Q: A tyrosine sits on a loop of the target, sulfopyruvate decarboxylase subunit beta from Arcanobacterium, beside a largely hydrophobic helical surface. A 63-residue minibinder is modelled against this site.

Target: MDRKALDVCYLFTKLNTFCPSLQIVCHLGPTAFLATDIFHPGTVLPLYGSMGMVLPVGLGLALKSNSKIIAVEGDGGLLMNLGAAATVATISPRNMLCIILDNGGYRTTGGQPSAFSGTKGIPEILEASGFDYVMTATEENICDALTWGLQPGLRALVCKTIPLNYPFRDRLISPTDTISAFAERYGSNLDDS

Starting binder: NKLLELAGDNPGAAQYLAFMYSVAKKYGIDFDDDDFDDDDDDEDIKYIRAQLKQAKQILKLIA

Computed backbone of the complex, before any changes:
């Protein structure tokens, strides 16, 4: 039985229903445009030109705040900076959820398996980096996966997703506008007494 | 140097800062400078400056 790839819009809509006061960091692009349209203004911090830095920024936010921080990273971004996953796992903040949008496949190594002929997937890479709590999310289990992922402790959800291709991808979000709104909600006071 | 003080003991901020220093260096921009805008820059450099400006704001937020 084939697992259905998860629609990112469906994922974000469900996440918004579960906890509308969440704080989300993701890379600027179609994912960030969609997230900004779904979540309350100031919920999403889109990172300008920083693929691979979503987890470090998410960690930085989590360490400064008691609020739940959700880092949404693509499989490509995660793989560009696996050292970040190891750092996050070592620190193990109790208030961070890593959502990995995995729209890649798996690969075979010539079709002949051996002890090391297979290709490890994103969940196995996260576990090897030191994550203790990793779950795969699909359309069928998404509500259970989100309930689990929002519990305390460092957690990762690996979401098998279809590529995002929405008409609003042509809209550009100003990075300065989004950081101002995010900062107001995140800290409510960035030392602005 | 000033931005390194902002990163403090936050490993996430430290990684992000190191990345942004490398970006700034690649494009000949002094990331420590409070005012590094150049109105004559081409579109690619303007994008990098926007990225670096956002990064400073983020680092102040989490430092």
């Amino acid at each position: 039985m084939d697992r259905k790839a998860l629609d990112v819009c469906y994922l974000f809509t469900k996440l918004n229903t579960f906890c509308p006061s969440l704080q989300i960091v993701c890379h600027l692009g179609p994912t960030a445009f969609l997230a900004t349209d779904i979540f309350h203004p100031g919920t999403v911090l889109p990172l300008y030109g920083s693929m691979g830095m979503v987890l470090p920024v998410g960690l930085g936010l989590a360490l400064k705040s008691n609020s739940k921080i959700i880092a949404v990273e693509g499989d490509g971004g995660l793989l560009m900076n696996l050292g970040a996953a190891a750092t996050v796992a070592t620190i193990s903040p109790r208030n961070m959820l890593c959502i990995i949008l995995d729209n890649g496949g798996y690969r075979t190594t010539g079709g002949q398996p051996s002890a090391f002929s297979g290709t490890k997937g994103i969940p196995e890479i996260l576990e090897a980096s030191g994550f203790d709590y990793v779950m795969t999310a699909t359309e069928e289990n998404i509500c259970d996966a989100l309930t689990w992922g929002l519990q305390p402790g460092l957690r990762a959800l690996v979401c098998k997703t279809i590529p995002l291709n929405y008409p609003f991808r042509d809209r550009l979000i100003s990075p300065t506008d989004t950081i101002s709104a995010f900062a107001e909600r995140y800290g409510s006071n960035l030392d602005d007494s | 140097n000033k931005l390194l003080e902002l990163a403090g003991d936050n490993p996430g901020a430290a990684q992000y800062l190191a990345f942004m220093y490398s970006v700034a260096k690649k494009y000949g921009i002094d990331f420590d400078d409070d005012d590094f805008d150049d109105d004559d820059d081409d579109e690619d450099i303007k994008y990098i400056r926007a990225q670096l400006k956002q990064a400073k704001q983020i680092l102040k937020l989490i430092a």

How does the binder sit?

A: Every structure and outcome here is computed, not measured. The binder's second helix lies against target Met53, Pro56 and Val57. Its third runs from that tyrosine, Tyr48, toward target Phe182 and Tyr186.

Q: The first variant makes Q15L and F19H. Binder Gln15 touches target Pro56 and hydrogen-bonds to Thr87, while Phe19 meets target Ser50 and Met53. What happens?

A: Predicted affinity increases, and this becomes the incumbent, the design to beat. Leu15 rests on Pro56 and Thr87, His19 keeps Met53, and binder Gln51 gains a hydrogen bond to Ser50. Leucine may suit that partly nonpolar patch, but neither change is isolated.

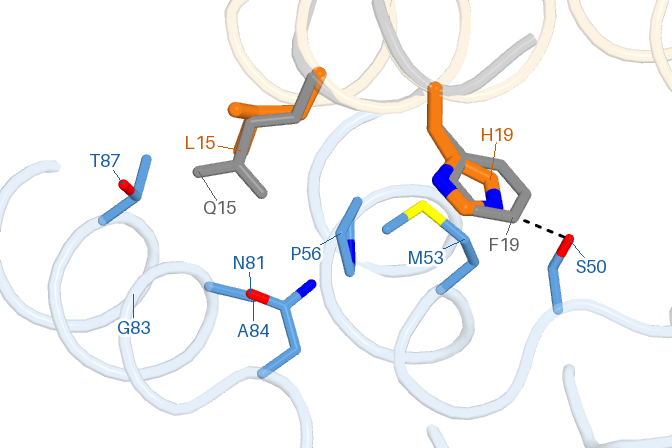
Q15L and F19H near target Met53, Pro56 and Thr87, with old side chains gray, new ones orange and target residues blue. These views use one predicted model apiece and draw its polar contacts as dashes; the text counts only contacts that most of the models share.

Q: What about Q54V with L61Y? Binder Gln54 hydrogen-bonds to target Thr178 and the backbone of Pro46 and Tyr48. Binder Leu61 contacts target Phe182, Ala183 and Tyr186.

A: The variant ranks far worse. Val54 touches Tyr48 and Pro175, but its side chain cannot hydrogen-bond, and Tyr61 loses Phe182. Leaving the target's backbone groups without a partner is plausibly costly.

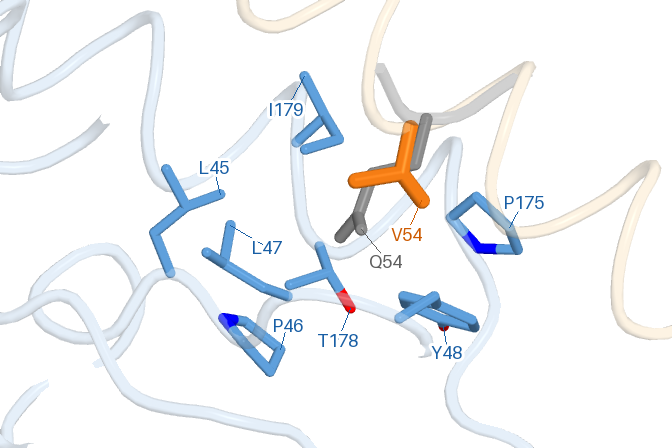
Q54V beside target Pro46, Tyr48, Pro175 and Thr178.

Q: And L15I with A63G? Binder Leu15 rests on target Pro56 and Thr87, and Ala63 grazes Lys64.

A: Predicted affinity holds steady. Ile15 adds Met53, and the Gly63 backbone hydrogen-bonds to Lys64. Extra contacts evidently need not bring a gain.

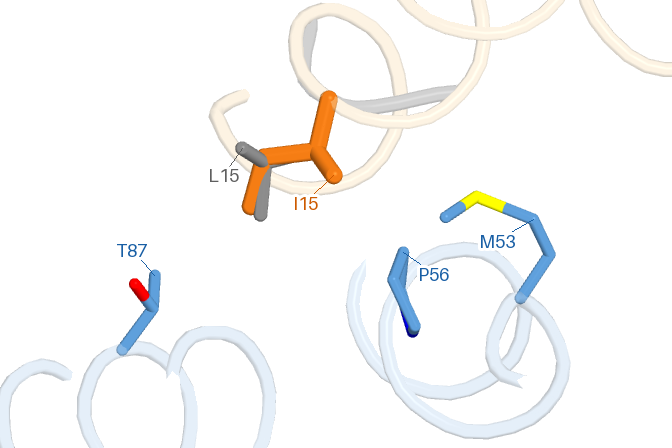
L15I among target Met53, Pro56 and Thr87.

Q: Next come A18N and H19Y. Binder Ala18 has no lasting target contact, and His19 touches Met53.

A: The ranking hardly moves. Asn18 also stays clear, while Tyr19 meets Ser50 and Met53. A larger polar ring seems to fit here.

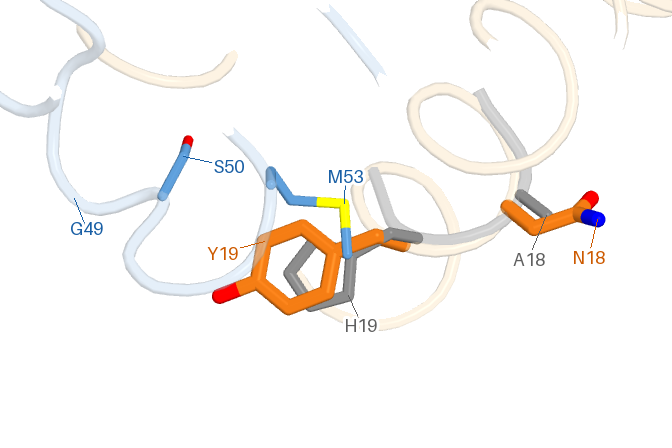
H19Y and A18N near target Ser50 and Met53.

Q: L15E and Q51E introduce acids. Binder Leu15 contacts target Pro56 and Thr87, while Gln51 touches Tyr48 and Gly49 and hydrogen-bonds to Ser50.

A: This is a comparable predicted binder. Glu15 keeps Pro56 and hydrogen-bonds to target Asn81. Glu51 keeps its loop contacts but loses the Ser50 bond. The new bond may offset the losses, so position 15 need not be hydrophobic.

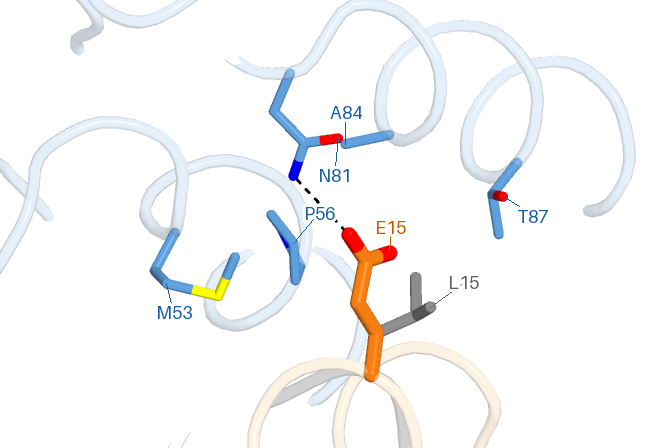
L15E near target Pro56, Asn81 and Thr87.

Q: How do I58L and I62L fare? Binder Ile58 lies against target Leu45 and Ile179, and Ile62 against target Gly60 and Leu61.

A: They leave predicted affinity about the same. Both leucines retain those partners, and Leu58 adds Val57. These nonpolar surfaces apparently accept either isomer.

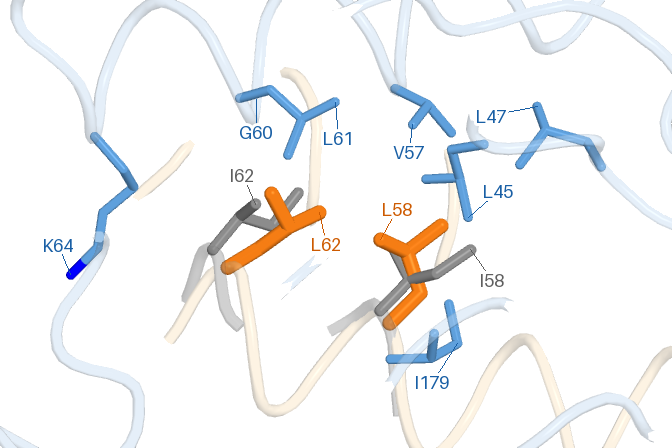
I58L and I62L against target Leu45, Val57, Gly60, Leu61 and Ile179.

Q: Now L6I and I62M. Binder Leu6 lacks a steady target contact, while Ile62 meets target Gly60 and Leu61.

A: The pair is predicted to improve binding, and both changes enter the incumbent. Met62 also reaches Val57, and binder Leu61 now touches target Leu61, though Gln54 loses its Thr178 bond. Flexible methionine may settle better on this surface. Ile6 makes no steady contact but could contribute through the fold.

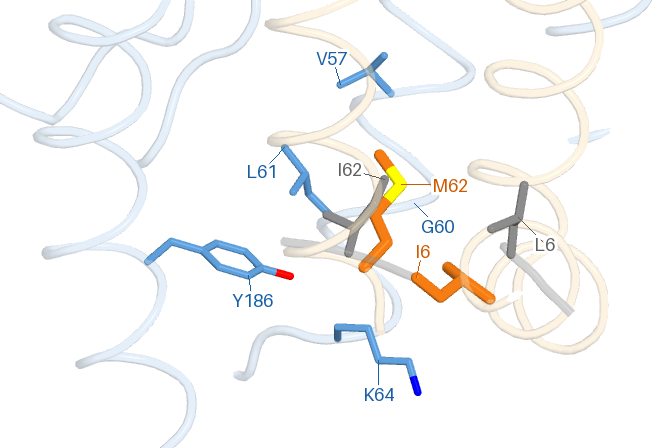
I62M and L6I, with target Val57, Gly60 and Leu61.

Q: D33A and D39E alter binder loop residues that do not engage the target. Any effect?

A: The variant ranks level with the incumbent. Neither replacement reaches the target, which probably explains why removing one charge matters little.

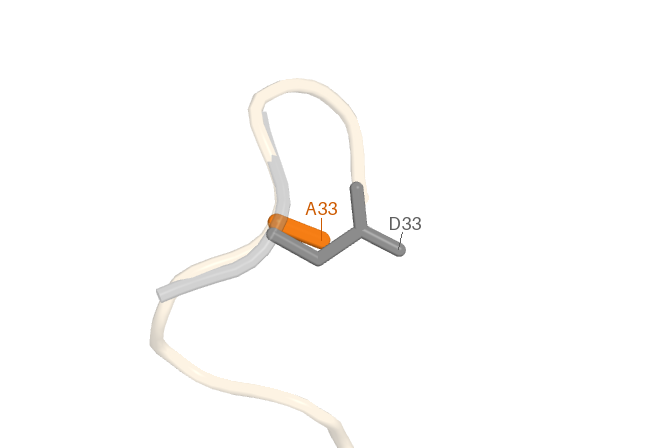
D33A, with no target residue close enough to draw.

Q: What of M20L and K60R? Binder Met20 brushes target Ser50, and Lys60 has no stable contact.

A: Predicted affinity is essentially unchanged. Leu20 brushes Ser50 too, and Arg60 stays off the target. Both are conservative swaps at peripheral positions.

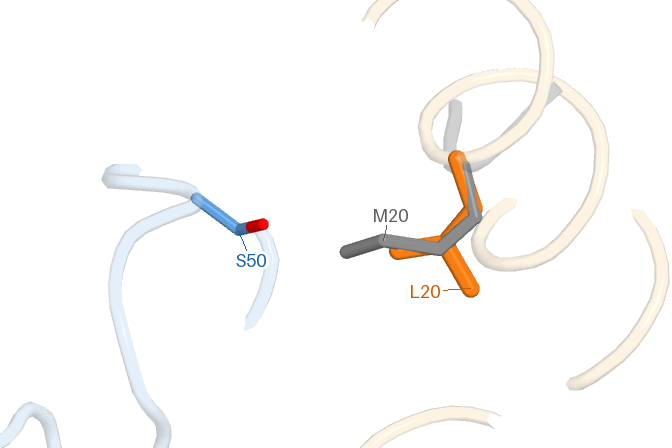
M20L beside target Ser50.

Q: Consider H19F with M62F. In this incumbent, binder His19 touches target Met53 and hydrogen-bonds to Ser50. Met62 covers target Val57, Gly60 and Leu61.

A: This is a poorer predicted binder. Both phenylalanines keep the same neighbours, but Phe19 cannot hydrogen-bond to Ser50, and binder Gln51 switches from Ser50 to the Gly49 backbone. Lost polar pairing or a rigid ring at 62 could be responsible.

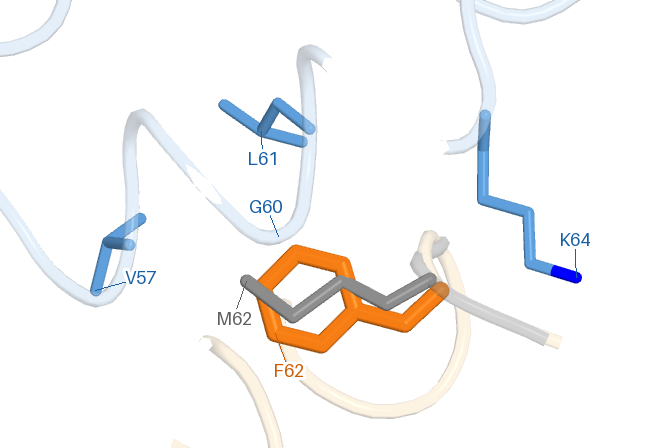
M62F against target Val57, Gly60 and Leu61.

Q: Y16F is paired with K60R. Binder Tyr16 sits on target Met53 and Val57, while Lys60 has no steady partner.

A: It ranks about the same. Phe16 keeps both contacts and Arg60 adds none, suggesting that the hydroxyl is dispensable.

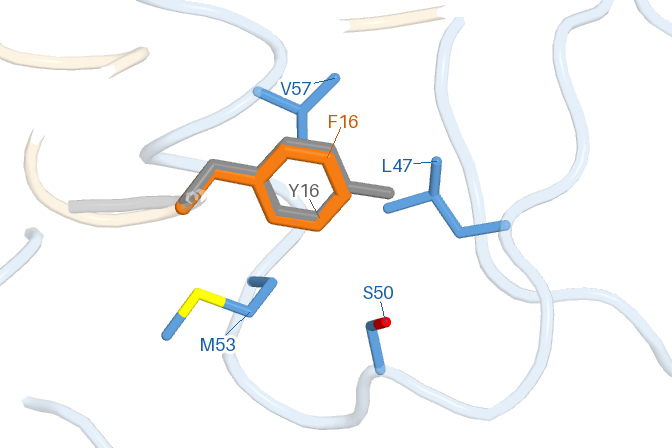
Y16F near target Met53 and Val57.

Q: And Y16F with M20L, where binder Tyr16 has those same partners and Met20 skims target Ser50?

A: Predicted affinity neither rises nor falls appreciably. Phe16 additionally touches target Leu47, and Leu20 remains marginal. The ring probably does much the same job as before.

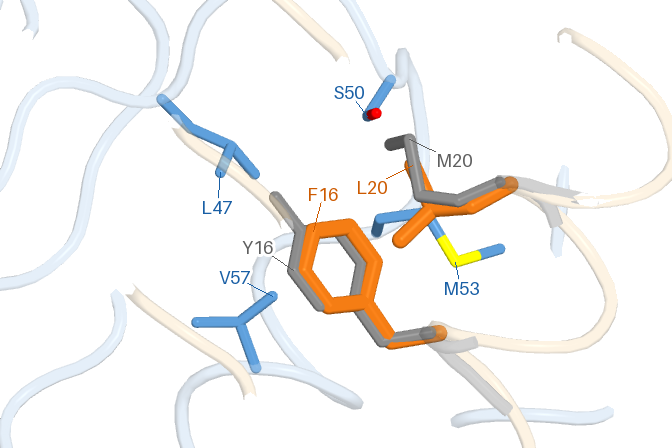
Y16F and M20L near target Leu47, Ser50, Met53 and Val57.

Q: Suppose Y16F comes with D9E? Binder Asp9 is off the interface, and Tyr16 again contacts Met53 and Val57.

A: The variant ranks alongside the incumbent. Glu9 finds no partner, and Phe16 holds both nonpolar contacts, which either ring seems able to supply.

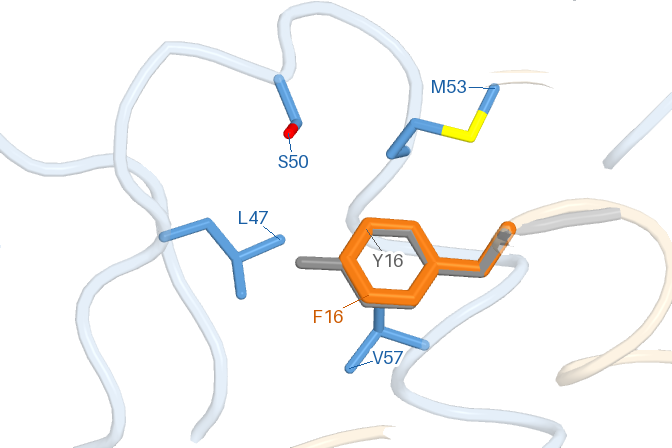
Y16F beside target Met53 and Val57.

Q: What do G12L and Q51W do? Binder Gly12 lightly touches target Pro56, Leu59 and Gly60. Gln51 contacts Tyr48 and hydrogen-bonds to Ser50.

A: Predicted affinity decreases sharply. Leu12 presses on Pro56 and Leu59, while Trp51 loses the Ser50 bond and meets target Leu28, Pro46, Tyr48, Ile173 and Pro175. Binder Asn10 loses Gly60, and Pro11 loses Ile91. Added bulk at either position probably displaces the binder.

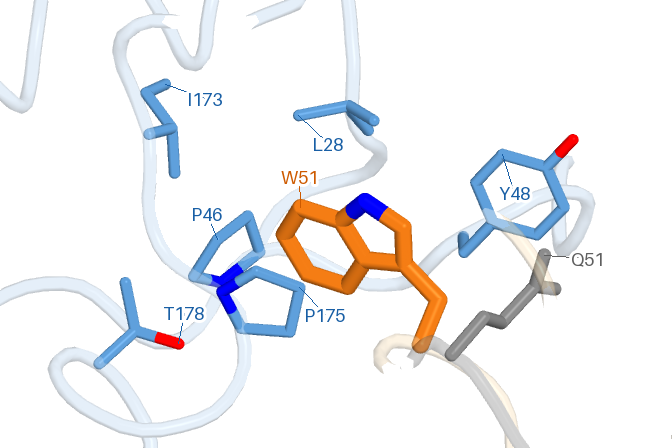
Q51W near target Leu28, Pro46, Tyr48, Ile173 and Pro175, with the old binder laid onto the new pose.

Q: Then K53R with L61Y? Binder Lys53 has no persistent contact, and binder Leu61 touches target Leu61, Phe182, Ala183 and Tyr186.

A: Predicted affinity stays about level. Arg53 remains unengaged. Tyr61 loses target Leu61 and Phe182 but gains a backbone hydrogen bond to Tyr186. This tolerance points to Q54V as the likelier cause of the earlier drop, although the surrounding sequence differs.

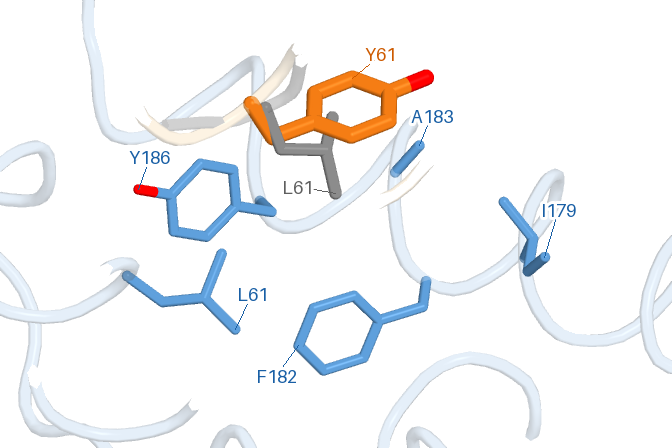
L61Y near target Leu61, Phe182, Ala183 and Tyr186.

Q: Which design is best overall?

A: The one carrying L6I, Q15L, F19H and I62M. It ranks far better than the start, and its interface is confidently predicted.

Final binder: NKLLEIAGDNPGAALYLAHMYSVAKKYGIDFDDDDFDDDDDDEDIKYIRAQLKQAKQILKLMA

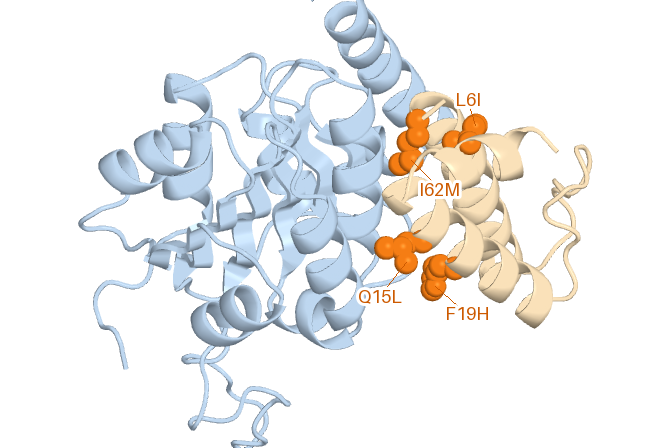
The final complex, with the target pale blue, the binder pale orange and side chains that differ from the start as orange spheres.

Q: What does this target want from a binder?

A: The predictions favor polar partners at the Tyr48 loop and nonpolar coverage beside it. Binder Gln54 and Tyr47 hydrogen-bond to the loop's backbone, while Gln51 and His19 pair with Ser50. Tyrosine at 19 and glutamate at 51 are also tolerated.

On the target's helices, they favor an aromatic ring at binder position 16, leucine or isoleucine at 15 and 58, leucine or tyrosine at 61, and methionine at 62. Glutamate can also serve at 15.

Avoid stripping the amide from 54, adding bulk at 12 and 51, or placing phenylalanine at both 19 and 62. Each warning comes from paired changes, so individual blame remains an inference.